# Facing the Tryptophan: A Thioredoxin Binder, Mutation by Mutation

A broad, flat tryptophan sits beside the cysteine pair of thioredoxin, the small protein that uses those cysteines to reduce disulfides. Around it lie a methionine, an alanine and a proline, a mostly nonpolar surface with charged residues at its edges. The target here is thioredoxin from Megasphaera (possibly one domain of it), and the binder is a 67-residue minibinder. Read every structure and every binding effect below as a modelled prediction, not a measurement.

Target sequence: MAVVSIDSDADFSVKVLRQPGIVIADFWAPWCEPCKMVHSEISQAAANFGDAVKVVRINVDTMRNVAEKYEIMAVPTLLFFKDGKPLKRIIGYASQAEISKFLASVVAENKAAGFDNKNIGMI

Starting binder, the first reference: QYRYRQNAYNGRPYPNALPIPKTYKDAIKEMKRAYRLYKKTKDPDEKAFYKHLAKSLLEEAKRLKSQ

Modelled complex:
Amino acid sequence: MAVVSIDSDADFSVKVLRQPGIVIADFWAPWCEPCKMVHSEISQAAANFGDAVKVVRINVDTMRNVAEKYEIMAVPTLLFFKDGKPLKRIIGYASQAEISKFLASVVAENKAAGFDNKNIGMI
Amino acid sequence: QYRYRQNAYNGRPYPNALPIPKTYKDAIKEMKRAYRLYKKTKDPDEKAFYKHLAKSLLEEAKRLKSQ
């Protein structure tokens, strides 16, 4: 699954705020060693959900306005969006299992509501 | 300095705070922000994190003021 980097406020608006479905915003920094570990956990979890889940990476050093708006005070921080609305925050390390469990609960809720965002993308 | 501590943050490694403030004013600003979030959040893990962060930023502010 391709991970998309956010390079501007406009890019954040298009790819997160106006993106239907679930988006995981991975807040990171180049000086943050554990951020690579968390990114790997996110990617592995999201891969099982195909197009139902999008992942974006947000460098807090270059995207300061976004980081401030969402009150990011540490990295890594995961911010989950559903249809552009903040849904959940995890500050620090999160395992694939923890991320997958939360994603599964949200995806199941969408199917129960008759909104089908089936995974159509290639694995 | 980031270190793994099994029980220091609910069994999770401590996250890296954003860059250390370079001035007393910035350290106080960030400390107040962390304290506000500590009061606002209902999540026990986030609450513990923000409390620790606010304390750390206050100590950093004291260090910067004494320079």

The tryptophan is the target's W31, next to C32. The methionine is M73, which the binder's two helices cover in the starting model. Each mutant is compared with the reference, the best design so far.

## Helix 1, strand 2 and the loop

Q: Y2 sits in a binder loop with no steady target contact, and A34 on helix 1 packs against the target's M73. Would Y2F with A34H be considered an affinity-maturing change?

A: No, it is predicted to erode affinity, and the reference stays. The model no longer settles on a placement for either residue. Histidine is bulkier and more polar than alanine, which may suit M73 poorly, but the pair is not separated.

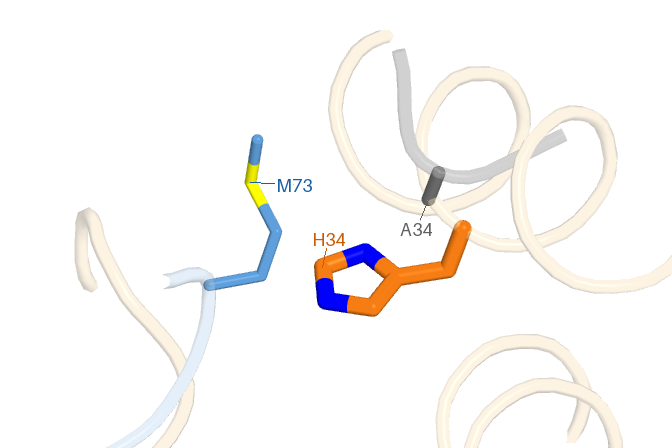
A34H beside the target's M73, with the old side chain in gray, the new one in orange and the target in blue. Only one of the repeated predictions is pictured each time, with dashes for its possible hydrogen bonds; the text goes by what most predictions agree on, which may be fewer bonds.

Q: On strand 2, R12 only grazes the target's I91, and P13 has no steady contact. How does R12A with P13T alter the way the binder recognises the target?

A: Predicted recognition is about unchanged, and the reference stays. The pose shifts: A12 now grazes Y93, T13 still touches nothing steadily, and helix 1 loses E30's contact with M73 and R33's with E71. Neither original side chain contributes much in this pose, which may be why little changes.

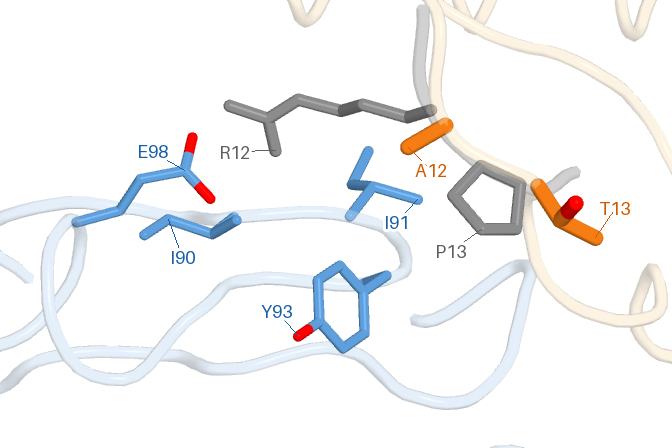
R12A and P13T near the target's I91, Y93 and E98.

Q: In the loop, N16 lightly touches the target's W31, A74 and V75, while L18 packs on W31, V60 and I72. State how the N16K and L18M substitutions alter the interaction.

A: The interaction is predicted to be diminished, and the reference stays. The modelled pose becomes unreliable, so there are no new contacts to read. A charged lysine facing a largely nonpolar patch is one plausible cause, though L18M may share the blame.

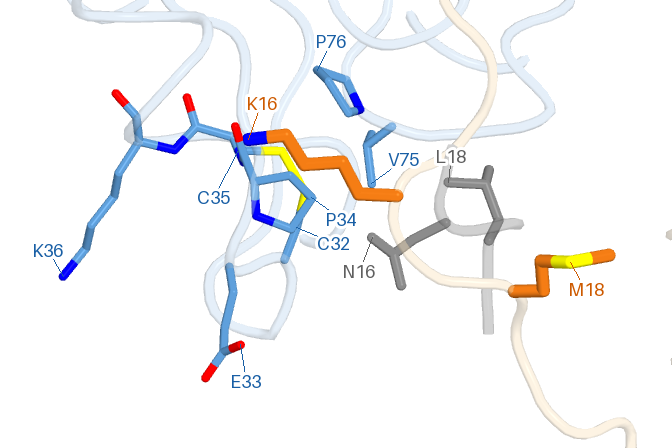
N16K and L18M near the target's C32, P34 and V75, with the mutant laid onto the earlier design's pose.

## The helices over M73

Q: R33 on helix 1 packs on the target's E71 and M73, and its side chain hydrogen-bonds to the backbone of E68. F49 on helix 2 packs on A74 and I91. Would R33S with F49N be affinity-maturing?

A: No, the pair is expected to erode affinity, and the reference stays. Neither new residue has a dependable placement. Both mutations put a small polar side chain where a larger one covered the target, which probably leaves the surface less well filled.

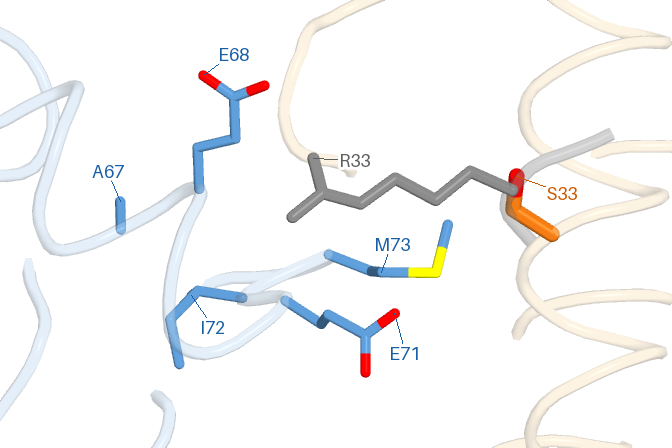
R33S near the target's E68, E71 and M73.

Q: L37, also on helix 1, packs on the target's E71 and M73. How does L37E, made alone, alter recognition?

A: Recognition worsens in the prediction, and the reference stays. The binder loses its dependable modelled placement. Glutamate brings a negative charge towards the target's own E71 and gives up a nonpolar contact with M73, so repulsion is a likely reason.

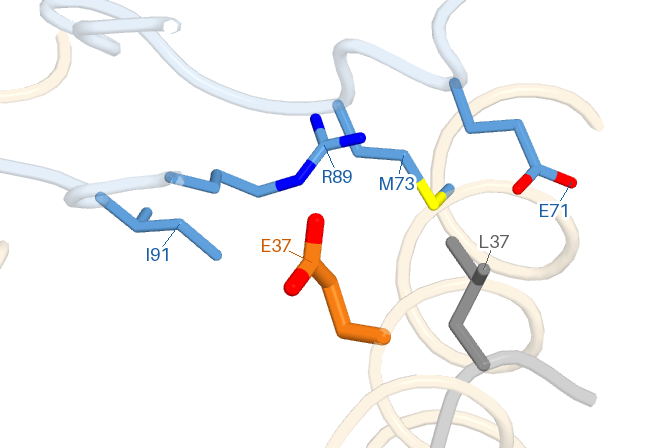
L37E near the target's E71 and M73, with the mutant laid onto the earlier design's pose.

Q: Two loop residues change together: Y4, which just brushes the target's M37, and N16, which lightly touches W31, A74 and V75. State how Y4Q with N16F alters the interaction.

A: It leaves the predicted interaction roughly unaltered, and the reference stays. F16 packs on W31, C32 and P34, and its backbone hydrogen-bonds with that of V75, while Q4 finds no steady contact. Helix 1 loses E30's contact with M73 and R33's with E71, which may offset the gain.

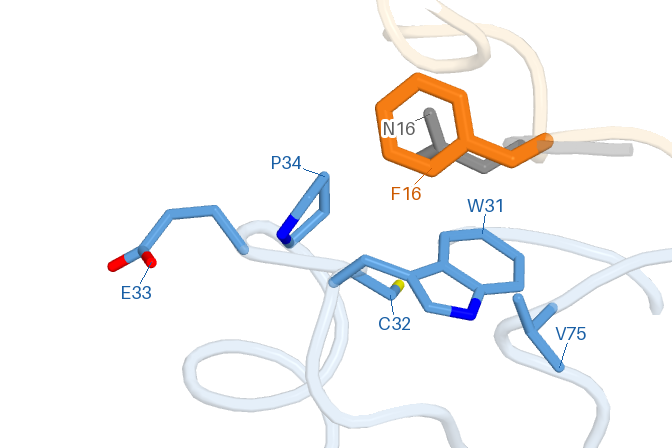
N16F near the target's W31, C32, P34 and V75.

## Strand 2, beside A74 and V75

Q: P15 on strand 2 lightly touches the target's A74 and V75, and F49 on helix 2 packs on A74 and I91. Would P15Y with F49I be considered affinity-maturing?

A: Yes, it is predicted to mature affinity, and this mutant becomes the reference. The pose shifts. Y15 packs on W31, C32 and P34, with a backbone hydrogen bond to V75; P13 gains one with Y93, Y14 packs on A74 and A17 on I72. I49 keeps only I91, and L18 and E30 lose contacts with V60 and M73. Tyrosine's aromatic ring probably suits W31, but the pair leaves the credit shared.

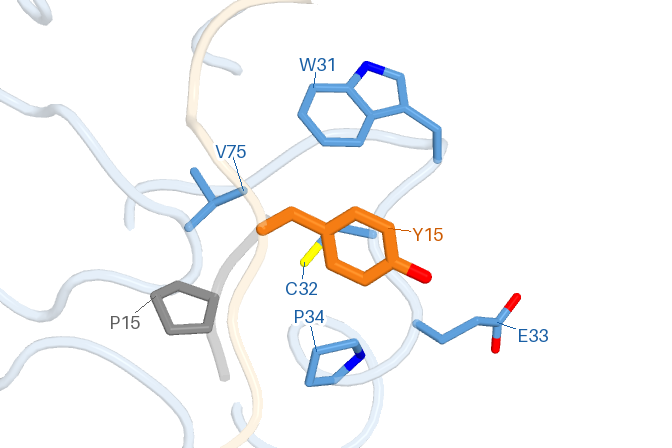
P15Y near the target's W31, C32, P34 and V75, with the old binder laid onto the new pose.

Q: In this new pose, R12 forms a salt bridge with the target's E98, and I49 packs on I91. How does R12I with I49Y alter recognition?

A: Recognition is predicted to become far worse, and the reference stays. The model offers no trustworthy pose for the mutant. Isoleucine carries no charge to pair with E98, a likely part of the loss, although I49Y is not ruled out.

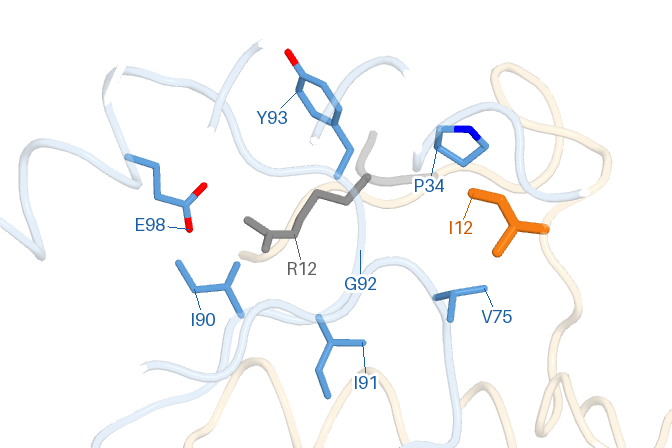
R12I near the target's I91, Y93 and E98, with the mutant laid onto the earlier design's pose.

Q: Y15 covers the target's W31, C32 and P34 and holds V75 through a backbone hydrogen bond, while R33 on helix 1 packs on M73. State how Y15E with R33E alters the interaction.

A: The interaction is greatly diminished in the prediction, and the reference stays. Neither glutamate is placed with confidence. Two negative charges enter a site where the target already has E33, E68 and E71, so repulsion may contribute; the pair does not show which mutation costs more.

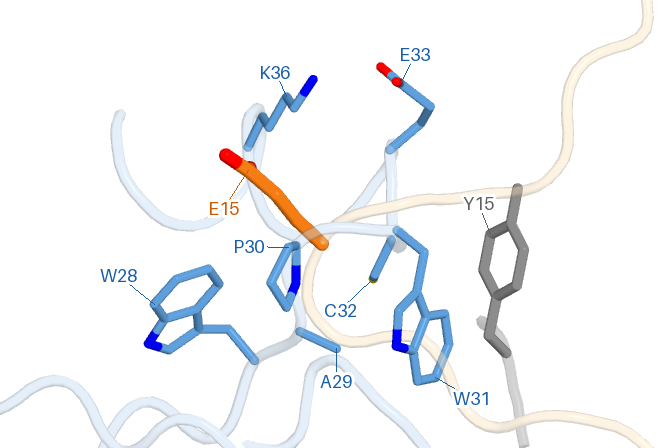
Y15E near the target's W31, C32 and E33, with the mutant laid onto the earlier design's pose.

## Helix positions 34 and 49, strand positions 14 and 15

Q: A34 packs on the target's M73, and I49 packs on I91. Would A34I with I49L be considered affinity-maturing?

A: No, it is predicted to erode affinity, and the reference stays. I34 still packs on M73, L49 reaches both A74 and I91, and L18 gains M73. Yet A17 loses I72, R33 loses M73 and K40 loses its salt bridge with E71. The bulkier residue at 34 may crowd helix 1, but the pair cannot confirm it.

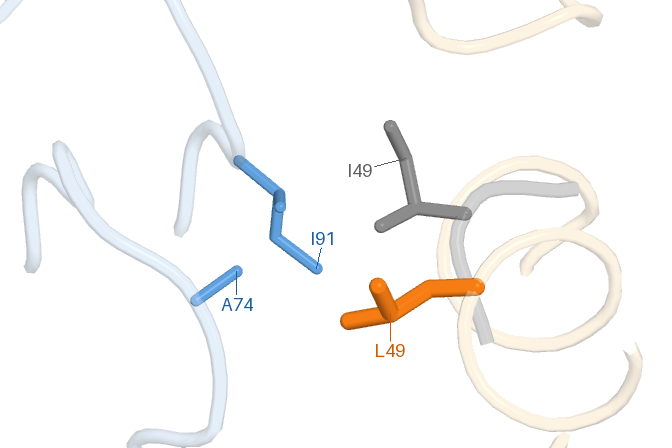
I49L near the target's A74 and I91.

Q: Y15 holds its place on W31, C32, P34 and V75, and E46 on helix 2 packs on the target's R89 and I91. How does Y15W with E46W alter recognition?

A: Recognition becomes far worse in the prediction, and the reference stays. No reliable placement emerges for either tryptophan. One plausible cost is the loss of E46's negative charge beside the positive R89; the extra bulk at 15 could also matter.

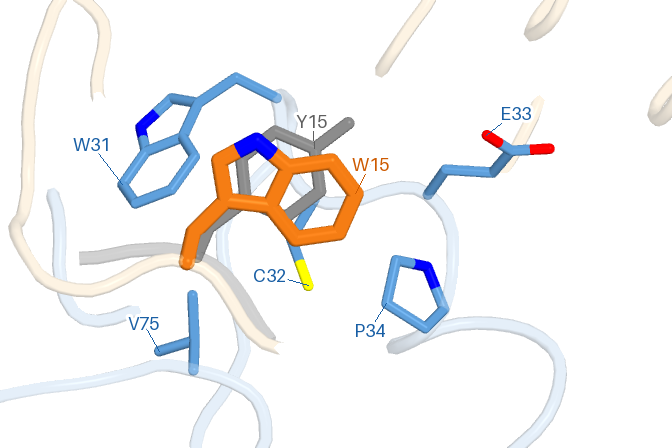
Y15W near the target's W31, C32, P34 and V75.

Q: Y14 packs on the target's A74, beside Y15 with its contacts to W31, C32, P34 and V75. State how Y14I with Y15P alters the interaction.

A: The interaction is predicted to be diminished, and the reference stays. I14 has no steady contact, and P15 moves to A74, I91 and G92. N16 gains a backbone hydrogen bond with V75 and L18 packs on W31 and V60, but P13 and A17 lose backbone bonds to Y93 and M73, and A17 leaves I72. Losing two aromatic rings likely weakens the cover over this surface.

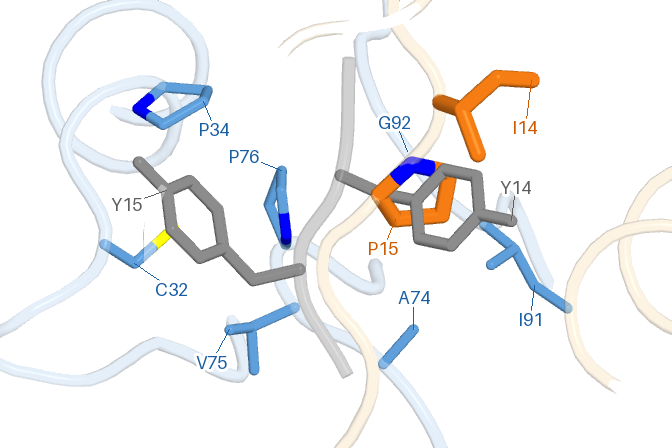
Y14I and Y15P near the target's C32, P34, A74 and I91.

Q: Y15 makes the same contacts as before, and L18 in the loop now only grazes the target's R64. Would Y15M with L18Y be affinity-maturing?

A: No, predicted affinity stays about flat, and the reference stays. M15 keeps every listed contact of Y15, Y18 packs on M73, and Q6 reaches P34. Methionine is also large and nonpolar, which may explain why it can stand in here.

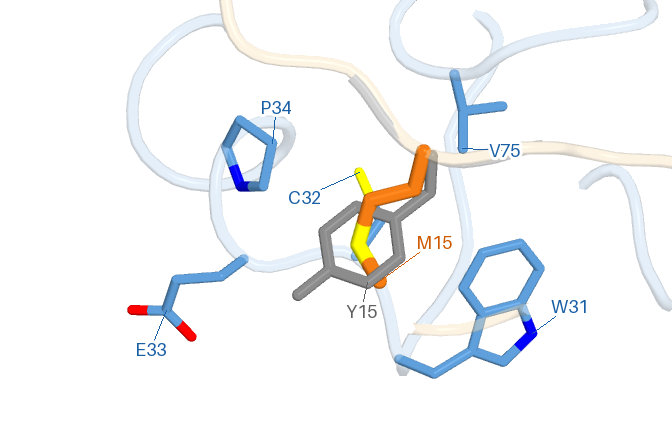
Y15M near the target's W31, C32, P34 and V75.

## Helix 2 and the charged edge

Q: E30 on helix 1 only grazes the target's M73, and I49 on helix 2 packs on I91. How does E30Y with I49F alter recognition?

A: Recognition is predicted to improve by a large margin, and this mutant becomes the reference. F49 packs on both A74 and I91, and R36 gains a salt bridge with E71, while Y30 still just grazes M73. The larger ring at 49 probably covers more nonpolar surface, but E30Y could also contribute.

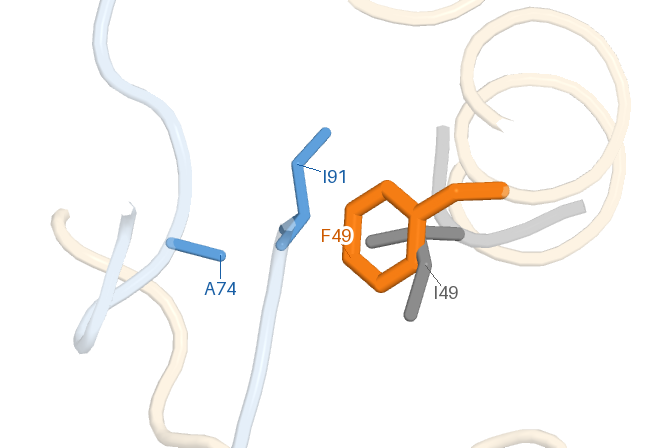
I49F near the target's A74 and I91.

Q: Y15 still covers W31, C32 and P34, and R33 now pairs by salt bridge with the target's E68 while packing on M73. State how Y15R with R33S alters the interaction.

A: The interaction is diminished in the prediction, and the reference stays. R15 retains all of Y15's listed contacts, backbone bond included, whereas S33 merely grazes M73. The lost charge pair with E68 is therefore a reasonable suspect, not a proven one.

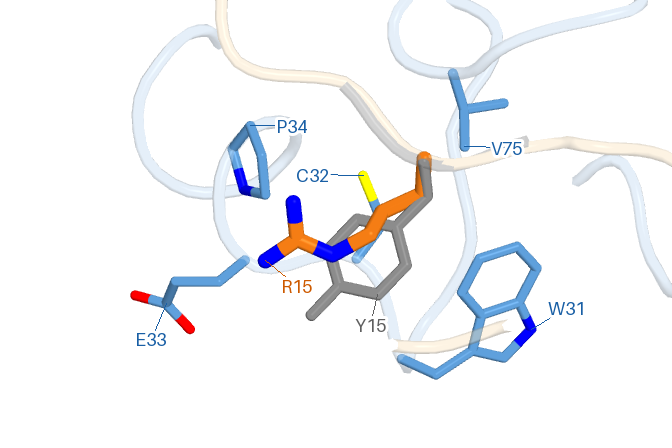
Y15R near the target's W31, C32, P34 and V75.

Q: D43, in the loop between the helices, forms a salt bridge with the target's K88, and F49 packs on A74 and I91. Would D43K with F49W be considered affinity-maturing?

A: No, it is predicted to erode affinity severely, and the reference stays. K43 only grazes K88, and W49 keeps A74 but loses I91. Placing lysine against lysine swaps attraction for repulsion, a likely cost, though F49W may add its own.

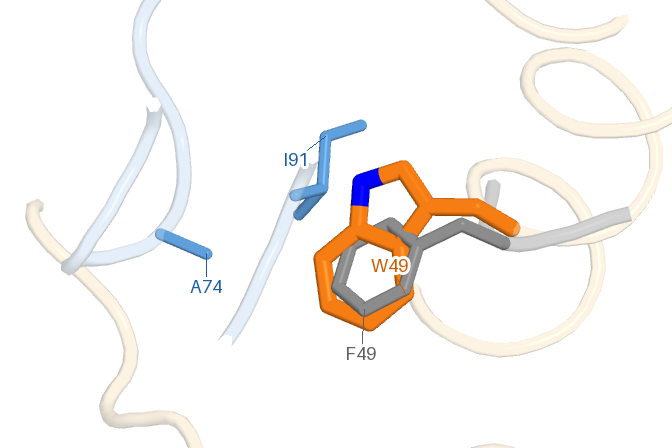
F49W near the target's A74 and I91.

## The loop by M73

Q: L18 now sits in the loop just grazing the target's M73. How does L18F, made alone, alter recognition?

A: Recognition improves greatly in the prediction, and this mutant becomes the reference. F18 packs firmly on M73. Phenylalanine is larger than leucine and just as nonpolar, so fuller cover of M73 is the likely reason.

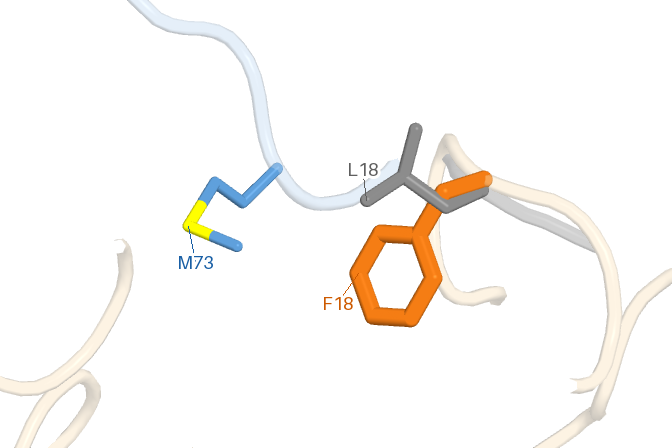
L18F near the target's M73.

Q: Y15 packs on W31, C32 and P34, with its backbone bonded to V75. State how Y15F, made alone, alters the interaction.

A: It leaves the predicted interaction about unaltered, and the reference stays. F15 repeats every listed contact. The ring seems to matter more here than the hydroxyl.

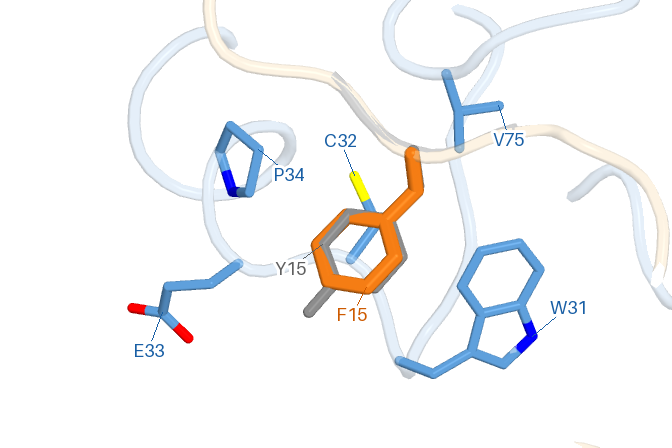
Y15F near the target's W31, C32, P34 and V75.

Q: N16 in the loop lightly touches the target's W31, M73 and A74. Would N16S, made alone, be considered affinity-maturing?

A: No, predicted affinity stays about flat, and the reference stays. S16 makes the same light touches. Both side chains are small and polar, which fits the lack of change.

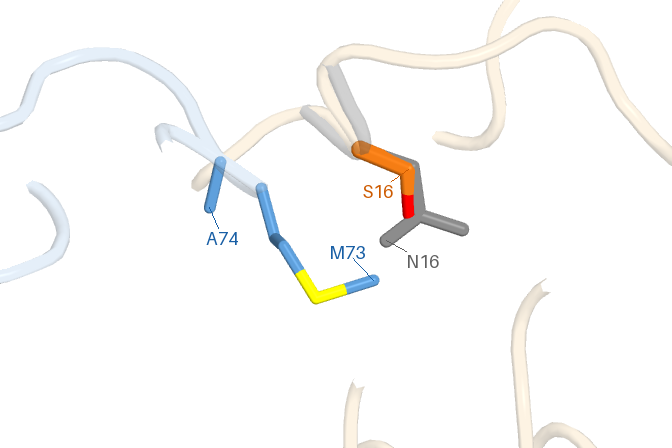
N16S near the target's M73 and A74.

The overall best is therefore the L18F mutant, predicted to bind far better than the starting design. It differs from the start by P15Y, L18F and E30Y; position 49 has returned to phenylalanine.

Final binder: QYRYRQNAYNGRPYYNAFPIPKTYKDAIKYMKRAYRLYKKTKDPDEKAFYKHLAKSLLEEAKRLKSQ

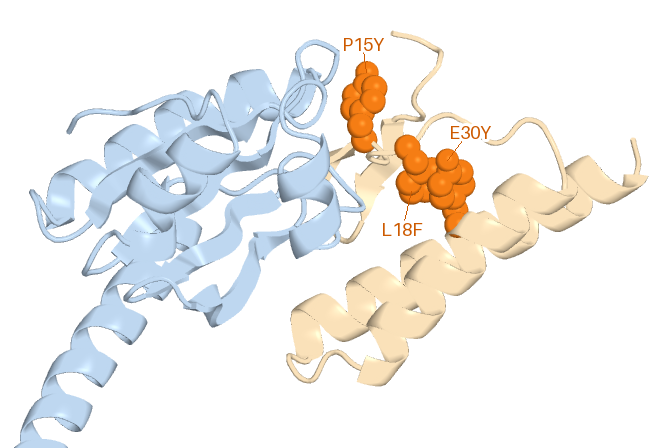
The whole final complex, with the target pale blue, the binder pale orange and the side chains that differ from the start shown as orange spheres.

## What this target wants from a binder

The predictions favor a large nonpolar side chain at binder position 15, over W31, C32 and P34. Tyrosine and phenylalanine score alike, and methionine holds level when paired with L18Y. Glutamate, tryptophan, arginine and proline all appear in losing pairs, so their separate costs stay uncertain.

M73 is the centre of the site. Phenylalanine at 18 is the clearest gain, since it is tested alone, and L37 should stay nonpolar, since glutamate there loses alone. Alanine at 34 looks best kept small: histidine and isoleucine both sit in losing pairs. At 49, phenylalanine covers A74 and I91 in the best design, while asparagine, tyrosine, leucine and tryptophan all come in losing pairs. Isoleucine arrives in a winning pair, but a stronger one replaces it.

At the edges, the predictions favor matched charges: R12 with E98, R33 with E68, K40 with E71, D43 with K88, and E46 beside R89. R12 matters only in some poses, as its loss costs little in the starting one. Avoid negative charge near E71 and positive charge near K88. Position 16 seems more forgiving, with serine neutral alone and phenylalanine neutral in a pair, though lysine appears in a losing one.